Design review of a minibinder against a CheB methylesterase domain

The target was the CheB-type methylesterase domain of protein-glutamate methylesterase/protein-glutamine glutaminase 2 from Burkholderia thailandensis.

Target sequence: ATRLSRVIAIGASTGGTEALRTVLQDMSGTPPPILICQHMPEGFTASFAARLDAICGIRVKEAEQGEPLHYGCAYVAPGHSHLSLAATGRLYVCRLEASPPVNRHRPSVDVLFDSVARLAGKRALGAILTGMGKDGAAGLLRMRASGARTFAQDEPSCVVFGMPKEAIAMGAVDEILPLARMGARLSEALQ

Starting binder, 65 residues: SLREEVRELFEELLRERREENPDISLEEILREFLKRYVKDDDPDDDDIFFIAHNIYQEFADLEEQ

Backbone model:
Amino acid sequence: ATRLSRVIAIGASTGGTEALRTVLQDMSGTPPPILICQHMPEGFTASFAARLDAICGIRVKEAEQGEPLHYGCAYVAPGHSHLSLAATGRLYVCRLEASPPVNRHRPSVDVLFDSVARLAGKRALGAILTGMGKDGAAGLLRMRASGARTFAQDEPSCVVFGMPKEAIAMGAVDEILPLARMGARLSEALQ
Amino acid sequence: SLREEVRELFEELLRERREENPDISLEEILREFLKRYVKDDDPDDDDIFFIAHNIYQEFADLEEQ
């Protein structure tokens, strides 16, 4: 993927493993690269990504430092680092940083969303899903301000209506959707 | 329901291990749970894997309060 490519960024916490499965299972073909921050401790993110890879129609992997982003692939932030979108020349790449927790989390959704807002702007889609707390709400607002289209999981389908609620309250969200429609809607919004 | 069953088993393991070691982390409980109930190469266990992670997160959220 190049700096002119589309990018999808998704953040989740409590309830997020099931929510992400639902969203990614509805995505097929070769969508733009998907960057994922699921609040999850070190040691679990590799197996989480591998299990999603086995059941989804797209590739899913734990993100590696400096790797180029590809269409048809999702990249899960490893539990020991923050994941950011970065660029090397014309290519989008993954960047991992073992800097301190942000909003008490590493990986932090805000770190991911802020990087996407800075680099991808209007070419990005941002989605915030079920989770406790507020991590990602401010970053999603910055994505929206940069021209990205932004989405939040609705209250009835959340396990915890925290992160989406905070994002909605901030004015960070263009569309609020039930989980079951999120994957299809993200695909439609790329057109 | 499977979610109720997974929650009950997770809670049981947490109680047992915390009686032995009150300071054992929820991360270790999740690791032991997955080792016991989820085989790495069995797709029938994928639902258990995803549910257990969500239950772990619910407990972790409460402990951060």

The target site comprised a loop running into a helix (S13 to E18), a hydrophobic patch (M40, P41, F44, F48, L52, I55) and two arginines, R21 and R51. The binder met it mainly through helix 3, supported by helix 2. All structures and binding outcomes here were computed, and none was checked by experiment. Each variant was built from and compared with the parent sequence, meaning the best design up to that point.

1. With N54D, I55V and Q57R, predicted binding improved over the starting binder. Binder N54 had hydrogen-bonded to the backbone of target G15, G16 and T17, and D54 added the backbone of E18. A carboxylate suits the exposed NH groups at the start of a helix, which may have outweighed the nearby charge of target E18. Binder R57 lay against target T14 as glutamine had, and position 55 made no lasting contact. All three replacements were carried forward, their separate effects unknown.

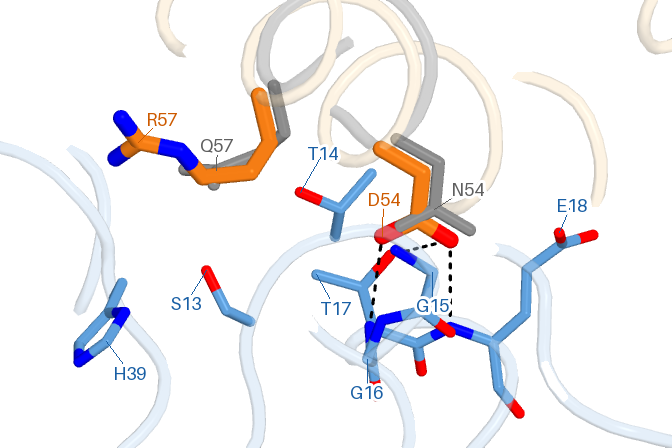
N54D and Q57R beside target S13 to E18 and H39, with old side chains gray, new ones orange and target residues blue. Dashes in these pictures mark polar contacts in a single prediction; the text goes by what most predictions agree on, which may be fewer bonds.

2. Owing to E27Y, L30I, F50L and I51N, the modelled complex weakened, and no reliable pose emerged. Binder F50 had nestled among target T17, R21, F48, R51, L52 and I55, a space that leucine may have underfilled. The other replaced residues had touched target P41, F44 or E18, so the cause remained open. The parent sequence was kept.

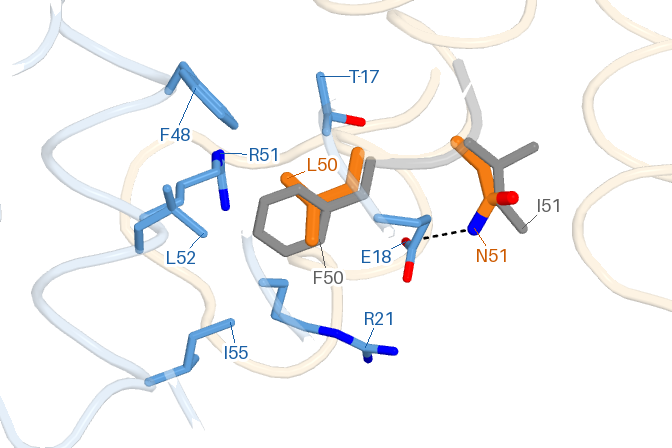
F50L and I51N with target T17, E18, R21, F48, R51, L52 and I55.

3. In the D47Q, F49L and R57T variant, the binder's predicted hold was far weaker, and its placement was uncertain. Binder D47 had formed a salt bridge with target R21, F49 had rested on target F48 and R51, and R57 on target T14. Losing a charge pair while shrinking two contact residues plausibly explained the drop. None was retained.

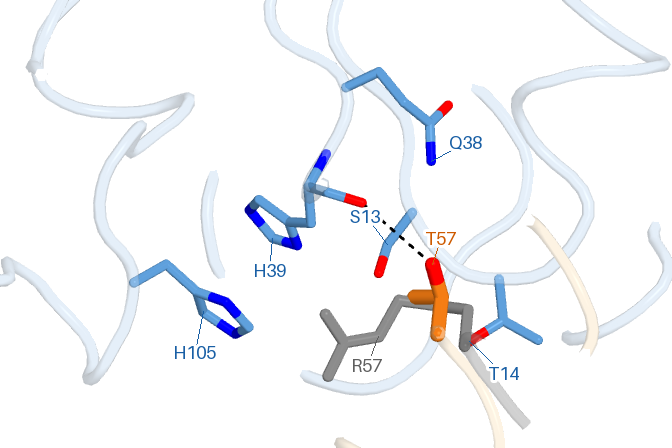
R57T with target S13, T14, Q38, H39 and H105.

4. R3Y, E4P, L14K and E19A appeared to improve binding in the prediction. Binder position 3 exchanged a salt bridge with target E18 for tyrosine packing against target V159, while the other three had no persistent contact. Elsewhere, binder H53 gained contact with target F44, and binder D47 came near the like charge of target E18. These mixed changes did not clearly explain the gain. This variant became the parent sequence.

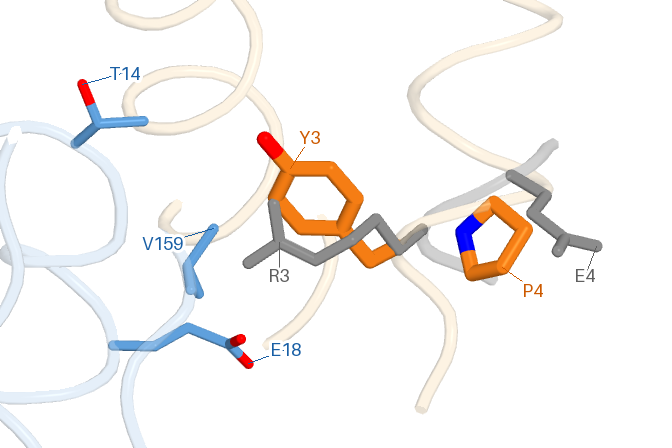
R3Y and E4P with target T14, E18 and V159.

5. With D54N and R57Q, predicted binding fell far below that of the parent sequence, which was kept. No dependable pose remained. Binder D54 had bonded to the backbone of target G15 through E18, and R57 had touched target T14 and H39. Both replacements restored starting residues, suggesting that at least one of these charged side chains mattered in this background.

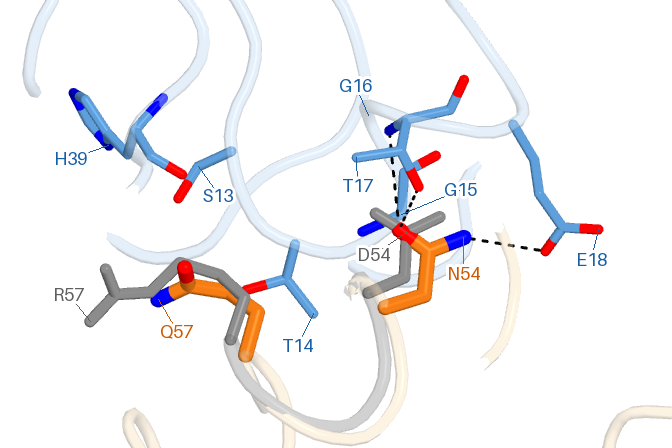
D54N and R57Q with target S13 to E18 and H39.

6. Owing to D54H and D61F, the computed complex weakened greatly and had no trustworthy pose. Histidine probably could not reproduce aspartate's bonds to the target backbone. Binder D61 had touched target M132 and hydrogen-bonded to target T14, a bond that a phenylalanine side chain cannot make. Both replacements were dropped.

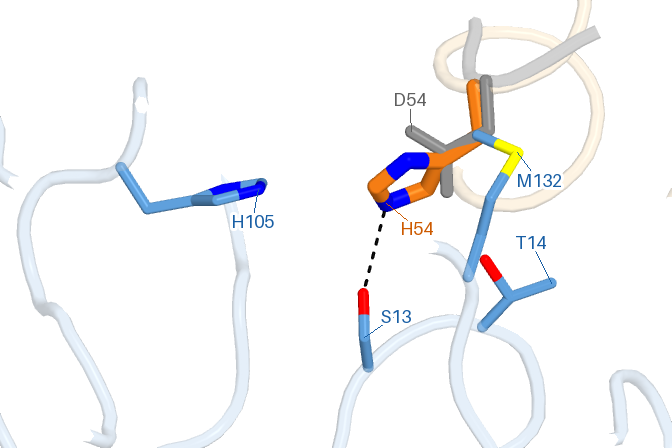
D54H with target S13, T14, H105 and M132, the old binder laid onto the new pose.

7. In the F50E and E58S variant, the expected hold was far weaker, and the binder could not be placed with confidence. Binder E58 had only grazed target T14, so the likelier cause was putting a charge where F50 had met hydrophobic target F48, L52 and I55. The parent sequence stood.

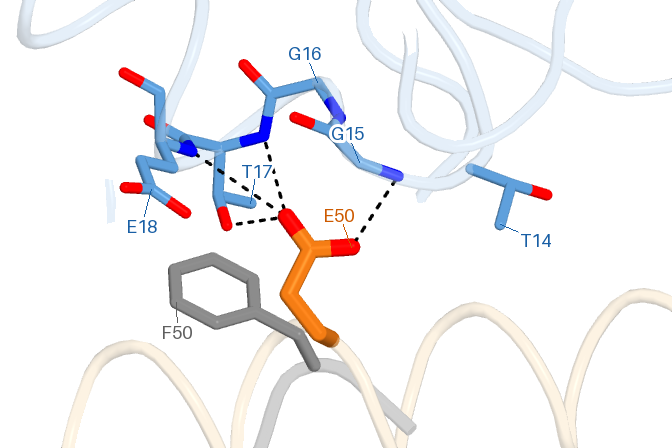
F50E with target T14 to E18, the old binder laid onto the new pose.

8. P4A, D45A and L62E appeared likely to impair predicted binding and were not kept. Binder position 45 only brushed target R51 before and after, and the other two made no regular contact. Elsewhere, binder D42 lost a backbone hydrogen bond to target R51 and binder R57 left target H39, although binder E58 settled against target T14. Any cost seemed indirect.

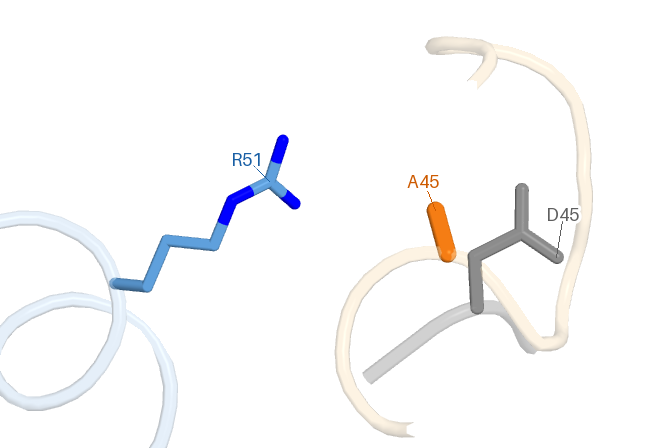
D45A beside target R51.

9. With H53L and E64A, predicted binding improved relative to the parent sequence. Binder H53 had touched target M40 and F44, and L53 kept both while adding T17 and F48. A nonpolar side chain plausibly suited this largely hydrophobic patch better than imidazole. Binder A64 made only a glancing new contact with target R104, so leucine was the likelier contributor, though it was not tested alone. Both were carried forward.

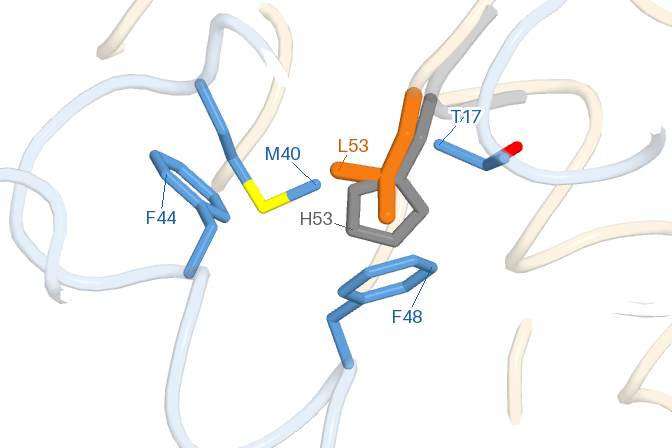
H53L among target T17, M40, F44 and F48.

10. Owing to K39Y, D54Q and A64D, the modelled complex weakened sharply, leaving no reliable pose. Binder K39 had made a backbone hydrogen bond to target R51, and A64 had scarcely reached target R104. Suspicion fell mainly on glutamine, which is longer than aspartate and lacks its charge for engaging the target backbone. The variant was discarded.

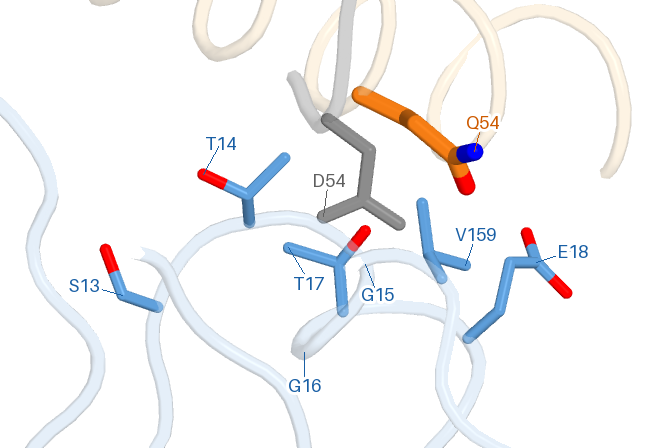
D54Q with target S13 to E18 and V159.

11. In the Y56H and R57Q variant, the predicted hold was weaker, and the parent sequence stayed. Binder H56 still met target P41, and Q57 still met target T14 and H39. Binder K39 lost its bond to target R51, while some packing appeared elsewhere. The contacts offered no clear explanation.

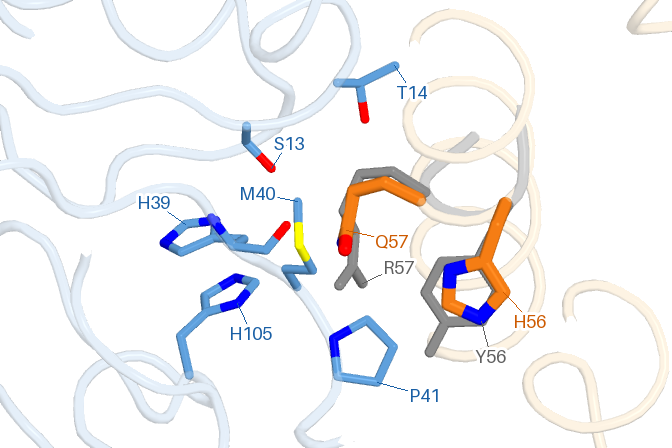
Y56H and R57Q with target S13, T14, H39, M40, P41 and H105.

12. L30M, E58H and D61L appeared to impair computed binding, with some doubt, and were set aside. Binder M30 stayed on target F44, but H58 lost a faint contact with target T14, and L61 lost both the hydrogen bond to target T14 and the packing against M132. Binder D54 also lost its bond to target G16, suggesting a looser fit along that loop.

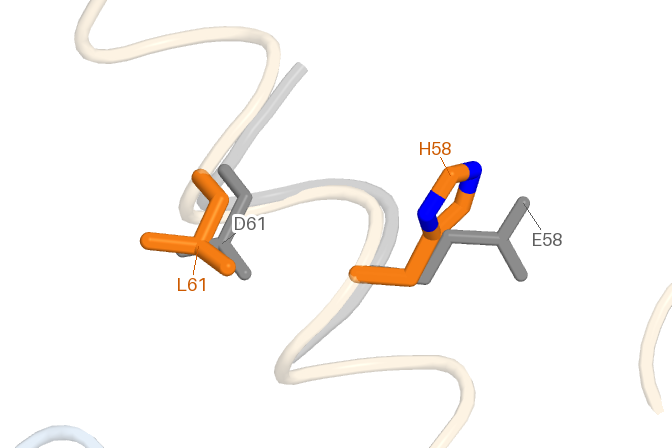
D61L and E58H, the old binder laid onto the new pose, with no target residue near enough to draw.

13. With E8R, K39R and D54N, predicted binding weakened relative to the parent sequence, which was retained. Binder R8 made no lasting contact, and R39 preserved the backbone bond to target R51. Binder N54 bonded to the side chain of target E18 but no longer to its backbone, and stopped packing against T17. This again pointed to a preference for aspartate.

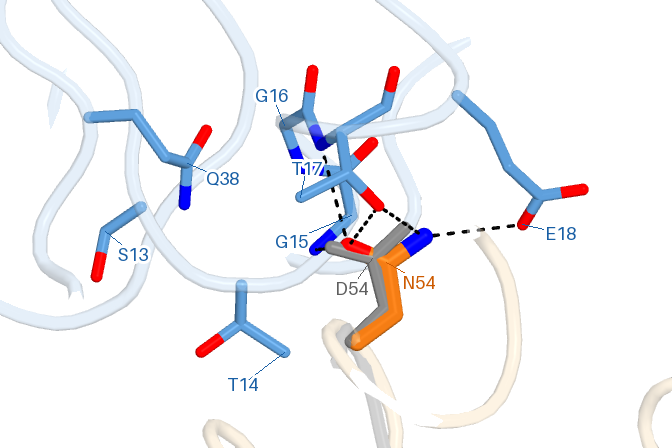
D54N with target S13 to E18 and Q38.

14. Owing to E27M, L30I and D54R, the predicted complex weakened severely, and its pose became uncertain. Binder E27 and L30 had rested on target P41 and F44, respectively. A long, positive arginine was probably a poor match for the backbone NH groups that D54 had engaged, although the other replacements may have contributed. None was kept.

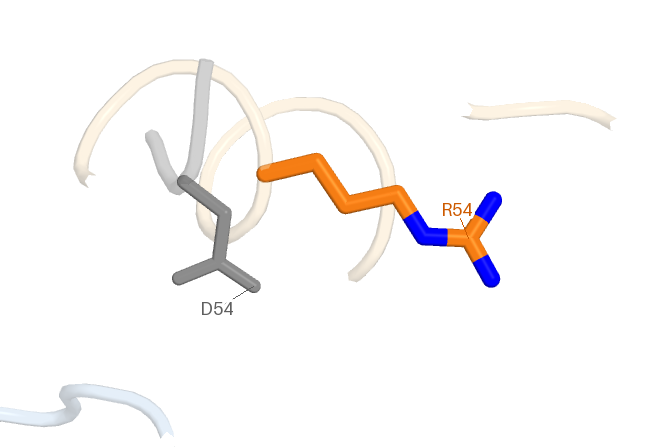
D54R, the old binder laid onto the new pose, with no target residue near enough to draw.

15. In the K35E, R57Q and A64E variant, the computed hold was about unchanged, and the parent sequence remained. Binder Q57 kept target T14 but lost H39, and neither new glutamate made steady contact. Target R51 exchanged its bond with binder K39 for a salt bridge with binder D40. Glutamine thus seemed tolerable at 57, hinting that Y56H mattered in variant 11 and D54N in variant 5.

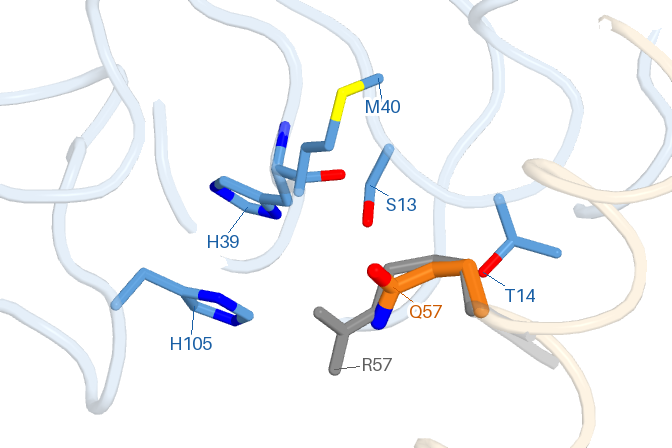
R57Q with target S13, T14, H39, M40 and H105.

16. D47Y, R57L, E58S and D61T appeared to impair predicted binding greatly and were rejected. Binder Y47 lay against target R21 and I55 but gave up the salt bridge, and L57 lost target H39. Binder S58 and T61 kept their predecessors' contacts. Binder F50 also lost packing against target T17, and binder L53 against target F48. As in variant 3, removing the charge at 47 was a plausible but unproven cause.

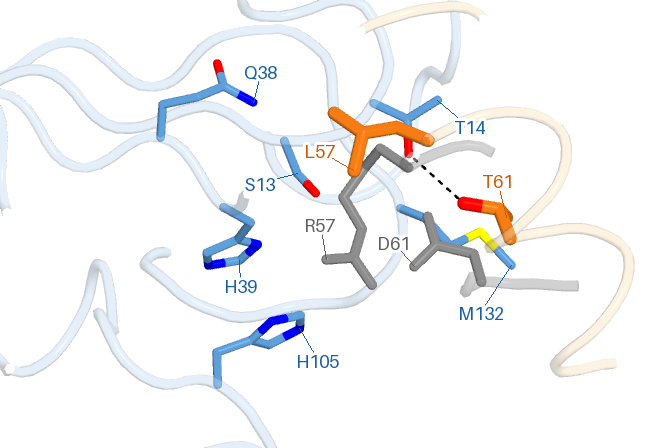
R57L and D61T with target S13, T14, Q38, H39, H105 and M132.

The best design was variant 9, carrying R3Y, E4P, L14K, E19A, H53L, N54D, I55V, Q57R and E64A. It was predicted to bind far better than the starting binder, with moderate confidence in its interface.

Final sequence: SLYPEVRELFEELKRERRAENPDISLEEILREFLKRYVKDDDPDDDDIFFIALDVYREFADLEAQ

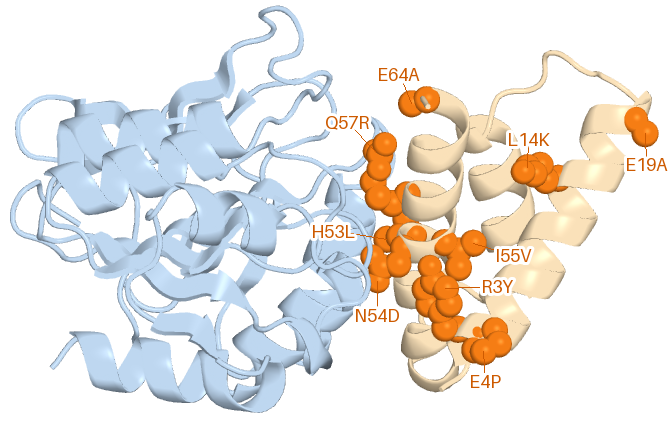
The whole final complex, with the target pale blue, the binder pale orange and side chains that differ from the start as orange spheres.

The predictions favored an interface carried by binder helix 3. They preferred aspartate at 54 against the backbone of target G15 to E18, with phenylalanine at 50 and leucine at 53 on the hydrophobic patch. Binder L30, L34, F49 and Y56 extended that packing. Around it, binder D46 and D47 paired with target R51 and R21, respectively, and binder D61 hydrogen-bonded to target T14. Binder position 57 suited arginine and possibly glutamine.

The predictions disfavored every variant that replaced D54 (with asparagine, glutamine, histidine or arginine), shrank or charged F50, or neutralized D47, and they leaned against hydrophobic residues at binder position 61. Because replacements always came in groups, each of these preferences remained an inference.